The target is a bacterial sulfurtransferase.

Target sequence: MTATALEIPIEAEVDKEGYLIEPADWNEDIARAMAEDEGIELEPDHWKVFGFMRQYYADHGIAADARFVIKYLANELGYGKAAKARLFELFPYGYVKQACRLAGMKRPRAWSTG

Starting minibinder: QSPMAIALAKMLAELEAHRDIIKRKKAEQEKKAAGSPTARLKARIYGVQLRIVEELIKIVRALQ

Structure prediction before any mutation:
Amino acid sequence: MTATALEIPIEAEVDKEGYLIEPADWNEDIARAMAEDEGIELEPDHWKVFGFMRQYYADHGIAADARFVIKYLANELGYGKAAKARLFELFPYGYVKQACRLAGMKRPRAWSTG
Amino acid sequence: QSPMAIALAKMLAELEAHRDIIKRKKAEQEKKAAGSPTARLKARIYGVQLRIVEELIKIVRALQ
């Protein structure tokens, strides 16, 4: 470890609800810090979901709603019909409050919560 | 002292200096955290970094 790594500025800002102002500021340290705040122990599936959500954002310019993450869990991670239940296991207090926030998405106002 | 022992001592001193800087930065953000969600986030990030540096210090001390 070098002094340069420890002196990298923390540029991230969050709104009053704790969502990143700028999704491009996201990194894994931010996700870990937010997860501690939520009492979530990050598992490999959390990281896979963040990766999916961030790639979706890169491709479409908008954050994935919960239905796309459920399809990802069902089809790519093999959860099938258990995918919705798995999403709640990963984020017990909600897709928007936990998954979107920890994945570094802006706070959605128009989405249905799920 | 051998060249290895000198290198480990230098590495330990640098890690301890960085630990102290991170502790100070964490404390500065904690003072602001009640009125600033950004400061609360930053304090948590420094907390993660502090634990990593403290683990590295343990490893280097064990190699001495």
């Amino acid at each position: 470890m070098t002094a340069t790594a420890l002196e990298i500025p923390i540029e991230a800002e969050v709104d009053k609800e704790g969502y990143l102002i700028e999704p491009a500021d996201w990194n894994e340290d931010i996700a870990r810090a937010m997860a501690e705040d939520e009492g979530i122990e990050l598992e490999p599936d959390h990281w896979k979901v963040f990766g999916f959500m961030r790639q979706y954002y890169a491709d479409h310019g908008i954050a994935a709603d919960a239905r796309f993450v459920i399809k990802y869990l069902a089809n790519e991670l093999g959860y099938g019909k258990a995918a919705k239940a798995r999403l709640f296991e990963l984020f017990p207090y909600g897709y928007v409050k936990q998954a979107c926030r920890l994945a570094g998405m802006k706070r959605p106002r128009a989405w249905s919560t799920g | 002292q051998s060249p290895m022992a000198i290198a480990l001592a230098k590495m330990l001193a640098e890690l301890e200096a960085h630990r102290d800087i991170i502790k100070r930065k964490k404390a500065e953000q904690e003072k602001k955290a009640a009125g600033s969600p950004t400061a609360r986030l930053k304090a948590r990030i420094y907390g993660v970094q502090l634990r990593i540096v403290e683990e590295l210090i343990k490893i280097v001390r064990a190699l001495q």

All structures and outcomes described here are computed predictions, not measurements.

The first design carries T38->Y, R44->F and V53->I. Binder T38 rests on target E13 and hydrogen-bonds to the target V14 backbone, R44 contacts target A33 and pairs with target D37, and V53 grazes target L6. The result is probably a far worse binder. No reliable pose emerges; the aromatic rings may fit poorly at these polar contacts. The starting design remains the incumbent, the best so far and the basis for further mutations.

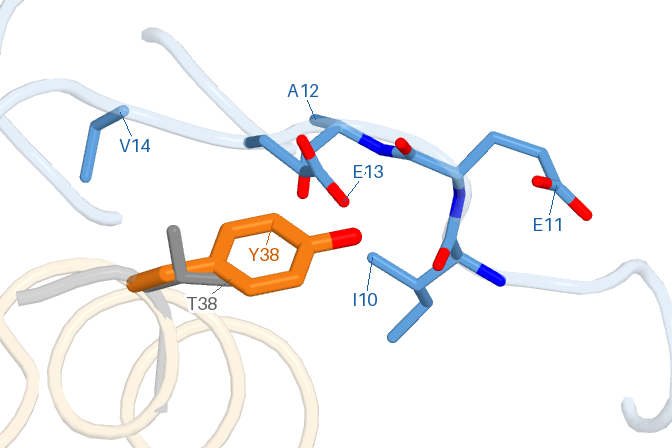
T38->Y laid onto the earlier pose near target E13 and V14, with the old side chain gray, the new one orange and target residues blue. Dashes in these pictures mark polar contacts in a single prediction; the text counts only contacts that most of the models share.

Next come R40->K, R51->L and L56->A. Binder R40 and R51 form salt bridges with target D37 and E36 respectively, while L56 has no stable contact. In this model, the mutations appear to leave binding about unchanged, and they are not kept. K40 only brushes target D37, and L51 loses contact, suggesting that both bridges are dispensable.

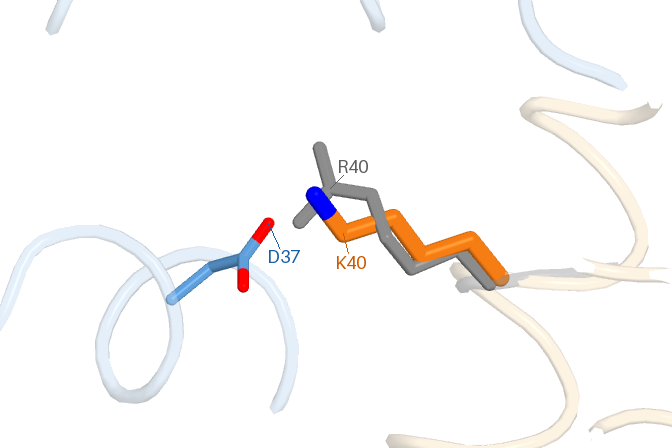
R40->K beside target D37.

With L15->M, P37->S and R51->Y, the binder exchanges a noncontacting leucine, a proline against target D15 and K16, and the bridge to target E36. It is expected to grip more loosely than the incumbent. Its placement is uncertain, so contacts offer no explanation.

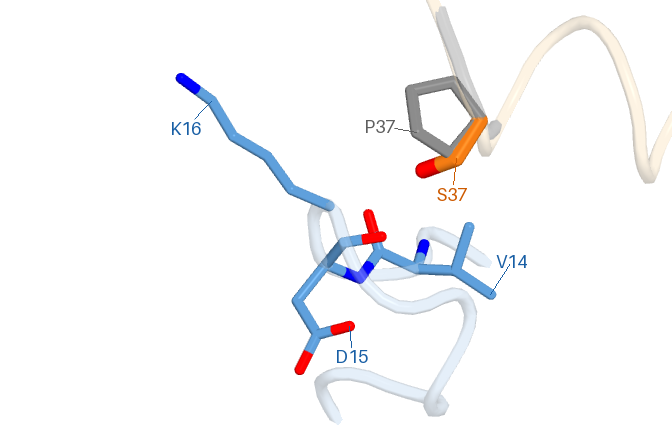
P37->S laid onto the earlier pose near target D15 and K16.

Another design combines K42->I, R44->W and R51->V. Binder K42 lies against target I10 and hydrogen-bonds to its backbone, while the arginines pair with target D37 and E36. The predicted interaction is severely undermined. No dependable pose is found, perhaps because three polar attachments become hydrophobic at once.

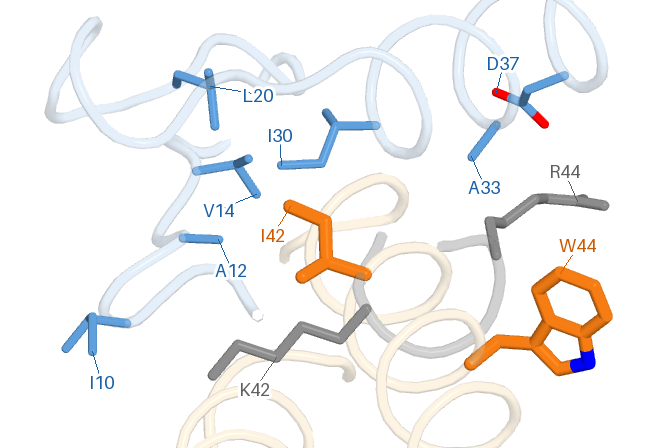
K42->I and R44->W near target I10, A33 and D37.

Consider H18->S, K25->R and I52->R. In the binder's first helix, H18 contacts target A3 and L6; neither K25 nor I52, in the second helix, has a steady partner. Versus the incumbent, this variant is probably much the stronger binder, and it takes over. S18 hydrogen-bonds to target E7, while R25 bonds to that residue's backbone and rests on target P9. R52 forms a salt bridge with target D29, despite the nearby positive charge of target R32. Binder Y46 also gains a hydrogen bond to the target I10 backbone. The added polar contacts plausibly explain the gain, though no single mutation can be credited.

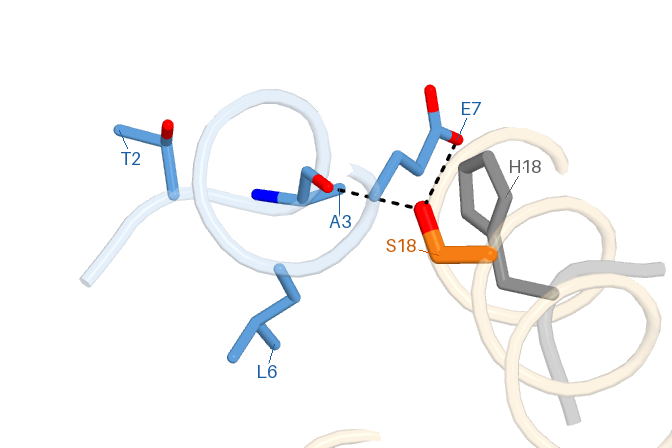
H18->S near target A3, L6 and E7.

On this background, E14->F replaces a binder residue with no stable contact, and P37->Y replaces one touching target K16. Compared with the incumbent, the design shows a loss of predicted affinity. F14 reaches target T4 and Y37 still meets target K16, so the contacts leave the loss unexplained.

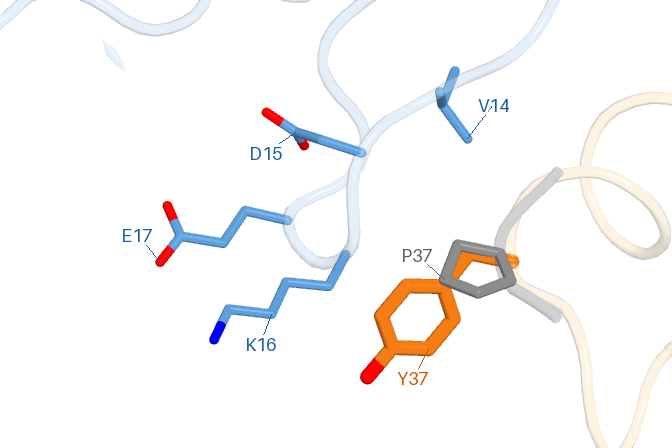
P37->Y near target D15 and K16.

The mutations I22->V and L41->H alter an isoleucine that skims target L6 and a leucine seated on target M34. They probably make a much poorer binder, and no convincing complex is modelled. Polar histidine may suit the methionine less well than leucine does, but its effect is not isolated.

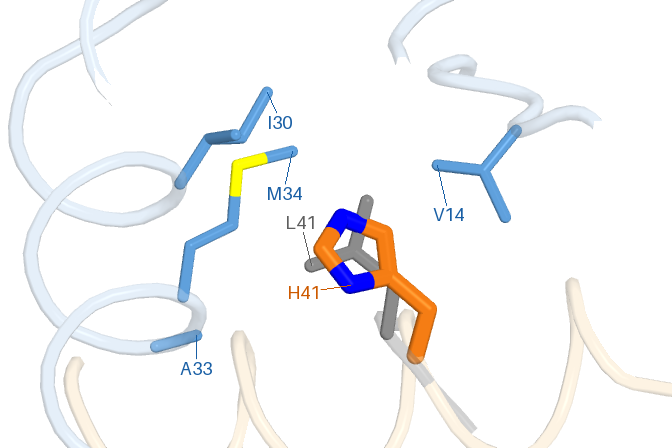
L41->H near target I30 and M34.

Next are Y46->I and R52->E. Binder Y46 meets both the side chain and backbone of target I10, and R52 pairs with target D29. In this model, the pair appears to make binding far worse. I46 keeps the packing but loses the hydrogen bond, while E52 puts a negative charge beside target D29. Repulsion in place of attraction is a likely contributor.

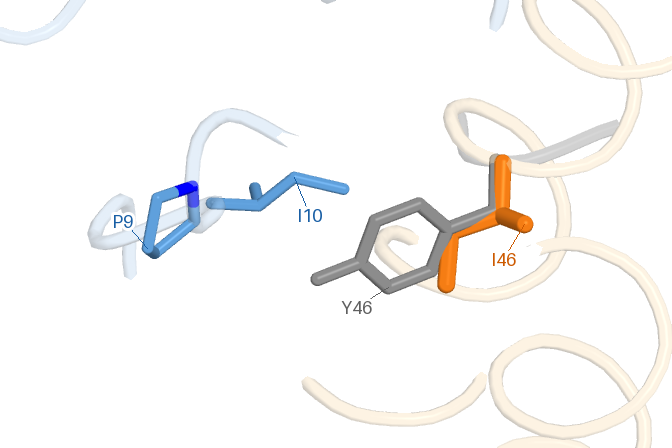
Y46->I beside target P9 and I10.

The following design makes L41->W and I45->R, where binder L41 touches target M34 and I45 nestles among target I10, I30 and A33. It is predicted to hold the target far more loosely than the incumbent does. W41 spreads across target I10, V14, I30 and M34, and R45 bridges to target E36 and D37. However, the binder shifts and its R25 loses hold of target E7 and P9. The larger side chains seem to gain local contacts at the expense of overall fit.

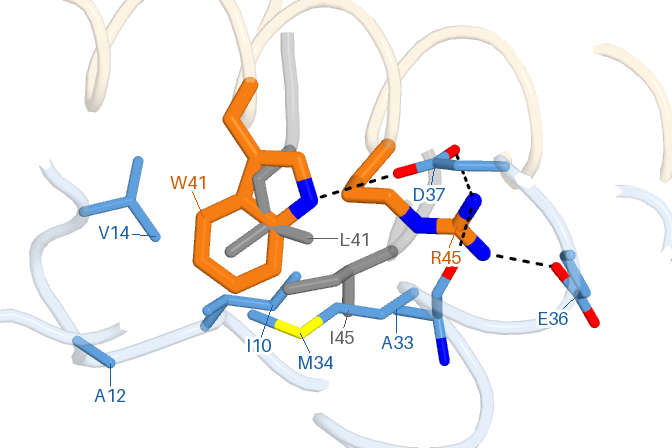
L41->W and I45->R near target I10, M34, E36 and D37.

Take R25->I and V53->I. Binder R25 engages the target loop at E7 and P9, whereas V53 only brushes target L6. The modelled interaction is weakened. I25 merely grazes target I8, and I53 has no lasting contact. Isoleucine's shorter reach and lack of a side-chain hydrogen-bond donor may matter when nothing compensates.

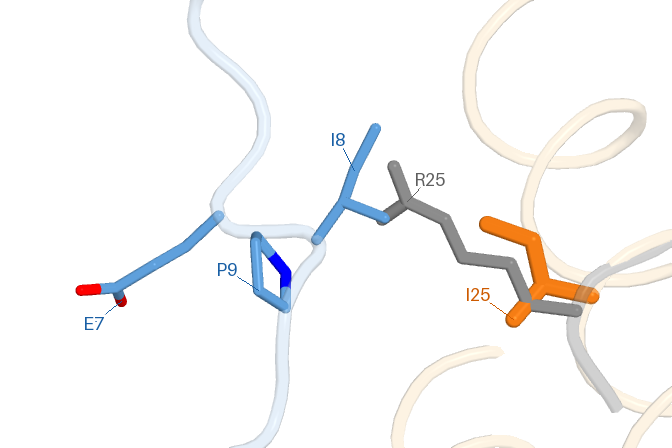
R25->I near target E7, I8 and P9.

The set R25->L, I45->F and Y46->W changes that same loop-binding arginine and two binder residues lying on target I10. This variant is probably about as good a binder as the incumbent, which stays. L25 loses contact, and W46 keeps its packing without the hydrogen bond. In a shifted pose, F45 meets target I8, I10 and D29, so aromatic packing may offset the lost bonds.

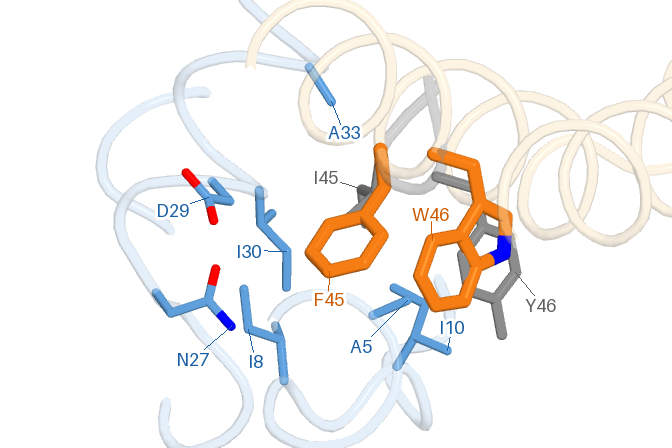
I45->F and Y46->W near target I8, I10 and D29.

Now consider I22->V, K42->M and R44->Y. Binder I22 skims target L6, K42 contacts target I10 and E11, and R44 pairs with target E36 and D37. Relative to the incumbent, computed affinity falls sharply. Without a trustworthy pose the cause is unclear, although removing two positive charges from opposite an acidic surface could contribute.

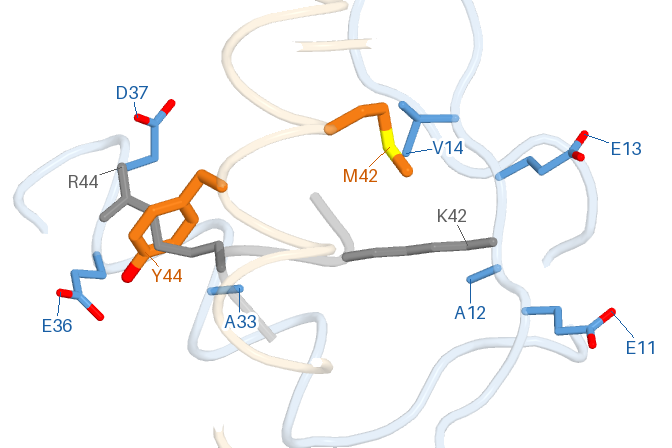
K42->M and R44->Y near target E11, E36 and D37.

Another combination is R25->M, K42->L and Q49->I. Binder R25 and K42 hydrogen-bond to the target backbone at E7 and I10, and Q49 leans on target L6. This is probably a far weaker binder. M25 disengages, L42 retains only packing against target I10, and I49 makes glancing contacts. None of these side chains can donate a hydrogen bond, which may leave the target loop poorly held.

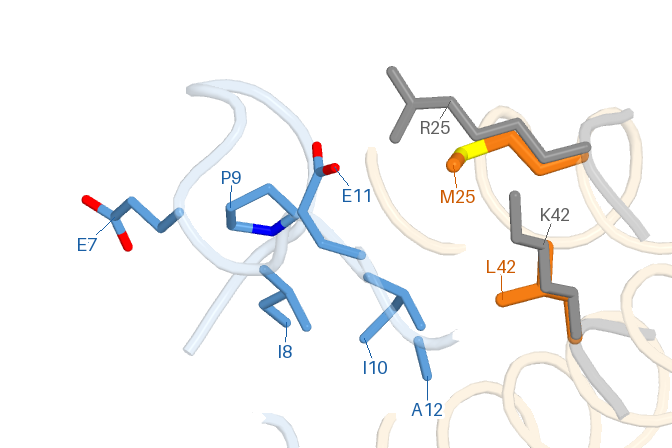
R25->M and K42->L along target E7 to A12.

The mutations I21->T and I45->A shrink two binder isoleucines, one against target E7 and the other among target I10, I30 and A33. In this model they appear to improve binding, and the design becomes the incumbent. T21 adds a hydrogen bond to target E7, and A45 still touches target I10. Binder Y46 now reaches target P9, V48 meets target D29, and Q49 bonds to the target I8 backbone, although K42 loses its backbone bond. The smaller alanine may let the helix settle more favorably, but the two mutations share the credit.

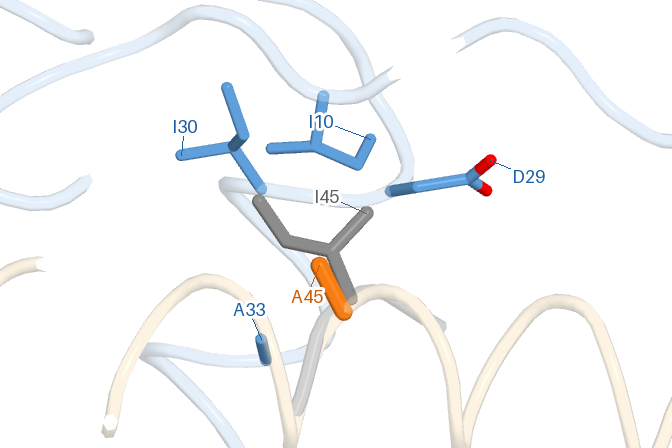
I45->A near target I10, I30 and A33.

From there, a design introduces R44->A, Y46->D and Q49->E. Binder R44 bridges to target E36 and D37, Y46 covers target P9 and I10, and Q49 hydrogen-bonds to target I8 and D29. The expected grip is much looser than the incumbent's. A44 packs without salt bridges, D46 loses contact, E49 only grazes target L6, and binder S18 and T21 release target E7. Lost aromatic packing and two new negative charges facing an acidic target are plausible causes.

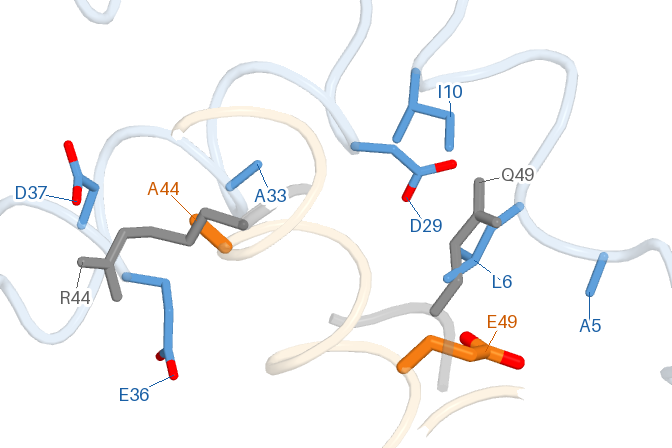
R44->A and Q49->E near target L6, D29, E36 and D37.

The pair I22->Y and R44->G replaces an isoleucine resting on target E7 and the same bridging arginine. The predicted interaction is roughly preserved, and the incumbent stays. Y22 hydrogen-bonds to the target L6 backbone, while G44 scarcely reaches target A33. Either the arginine's bridges are dispensable or the tyrosine compensates for them.

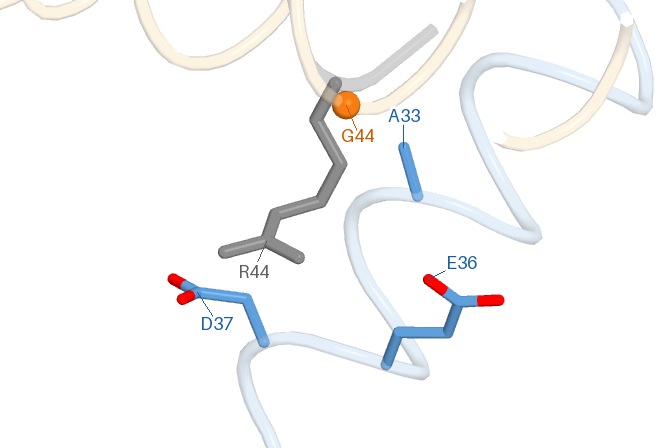
R44->G near target A33, E36 and D37.

The best design overall carries H18->S, I21->T, K25->R, I45->A and I52->R. Its interface is confidently modelled, and it is predicted to bind far better than the start.

Final sequence: QSPMAIALAKMLAELEASRDTIKRRKAEQEKKAAGSPTARLKARAYGVQLRRVEELIKIVRALQ

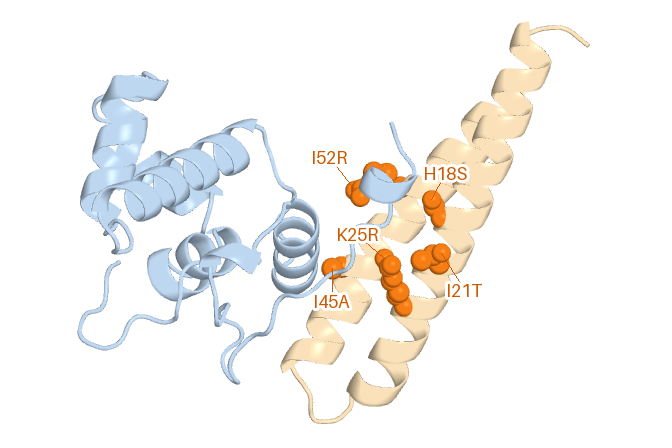
The final complex, with the target pale blue, the binder pale orange and side chains that differ from the start as orange spheres.

The predictions favor a binder that hydrogen-bonds along the target loop from E7 to V14. On the binder's first helix, small hydroxyl side chains at 18 and 21 suit target E7, and arginine at 25 reaches its backbone. On the second, T38, Y46 and Q49 bond to the target backbone at V14, I10 and I8. The preferred packing uses leucine at binder position 41 against target M34, with lysine at 42, alanine at 45 and an aromatic ring at 46 around target I10.

Along the target's acidic helix, the predictions favor positive charge, notably binder R52 opposite target D29. The bridges from binder R40, R44 and R51 can each be given up in some combinations. Because mutations are tested in groups, the warnings are tentative: avoid acidic residues at binder positions 46, 49 and 52, hydrophobic replacements at 42, aromatic rings at 44, histidine at 41, and tryptophan at 41 paired with arginine at 45.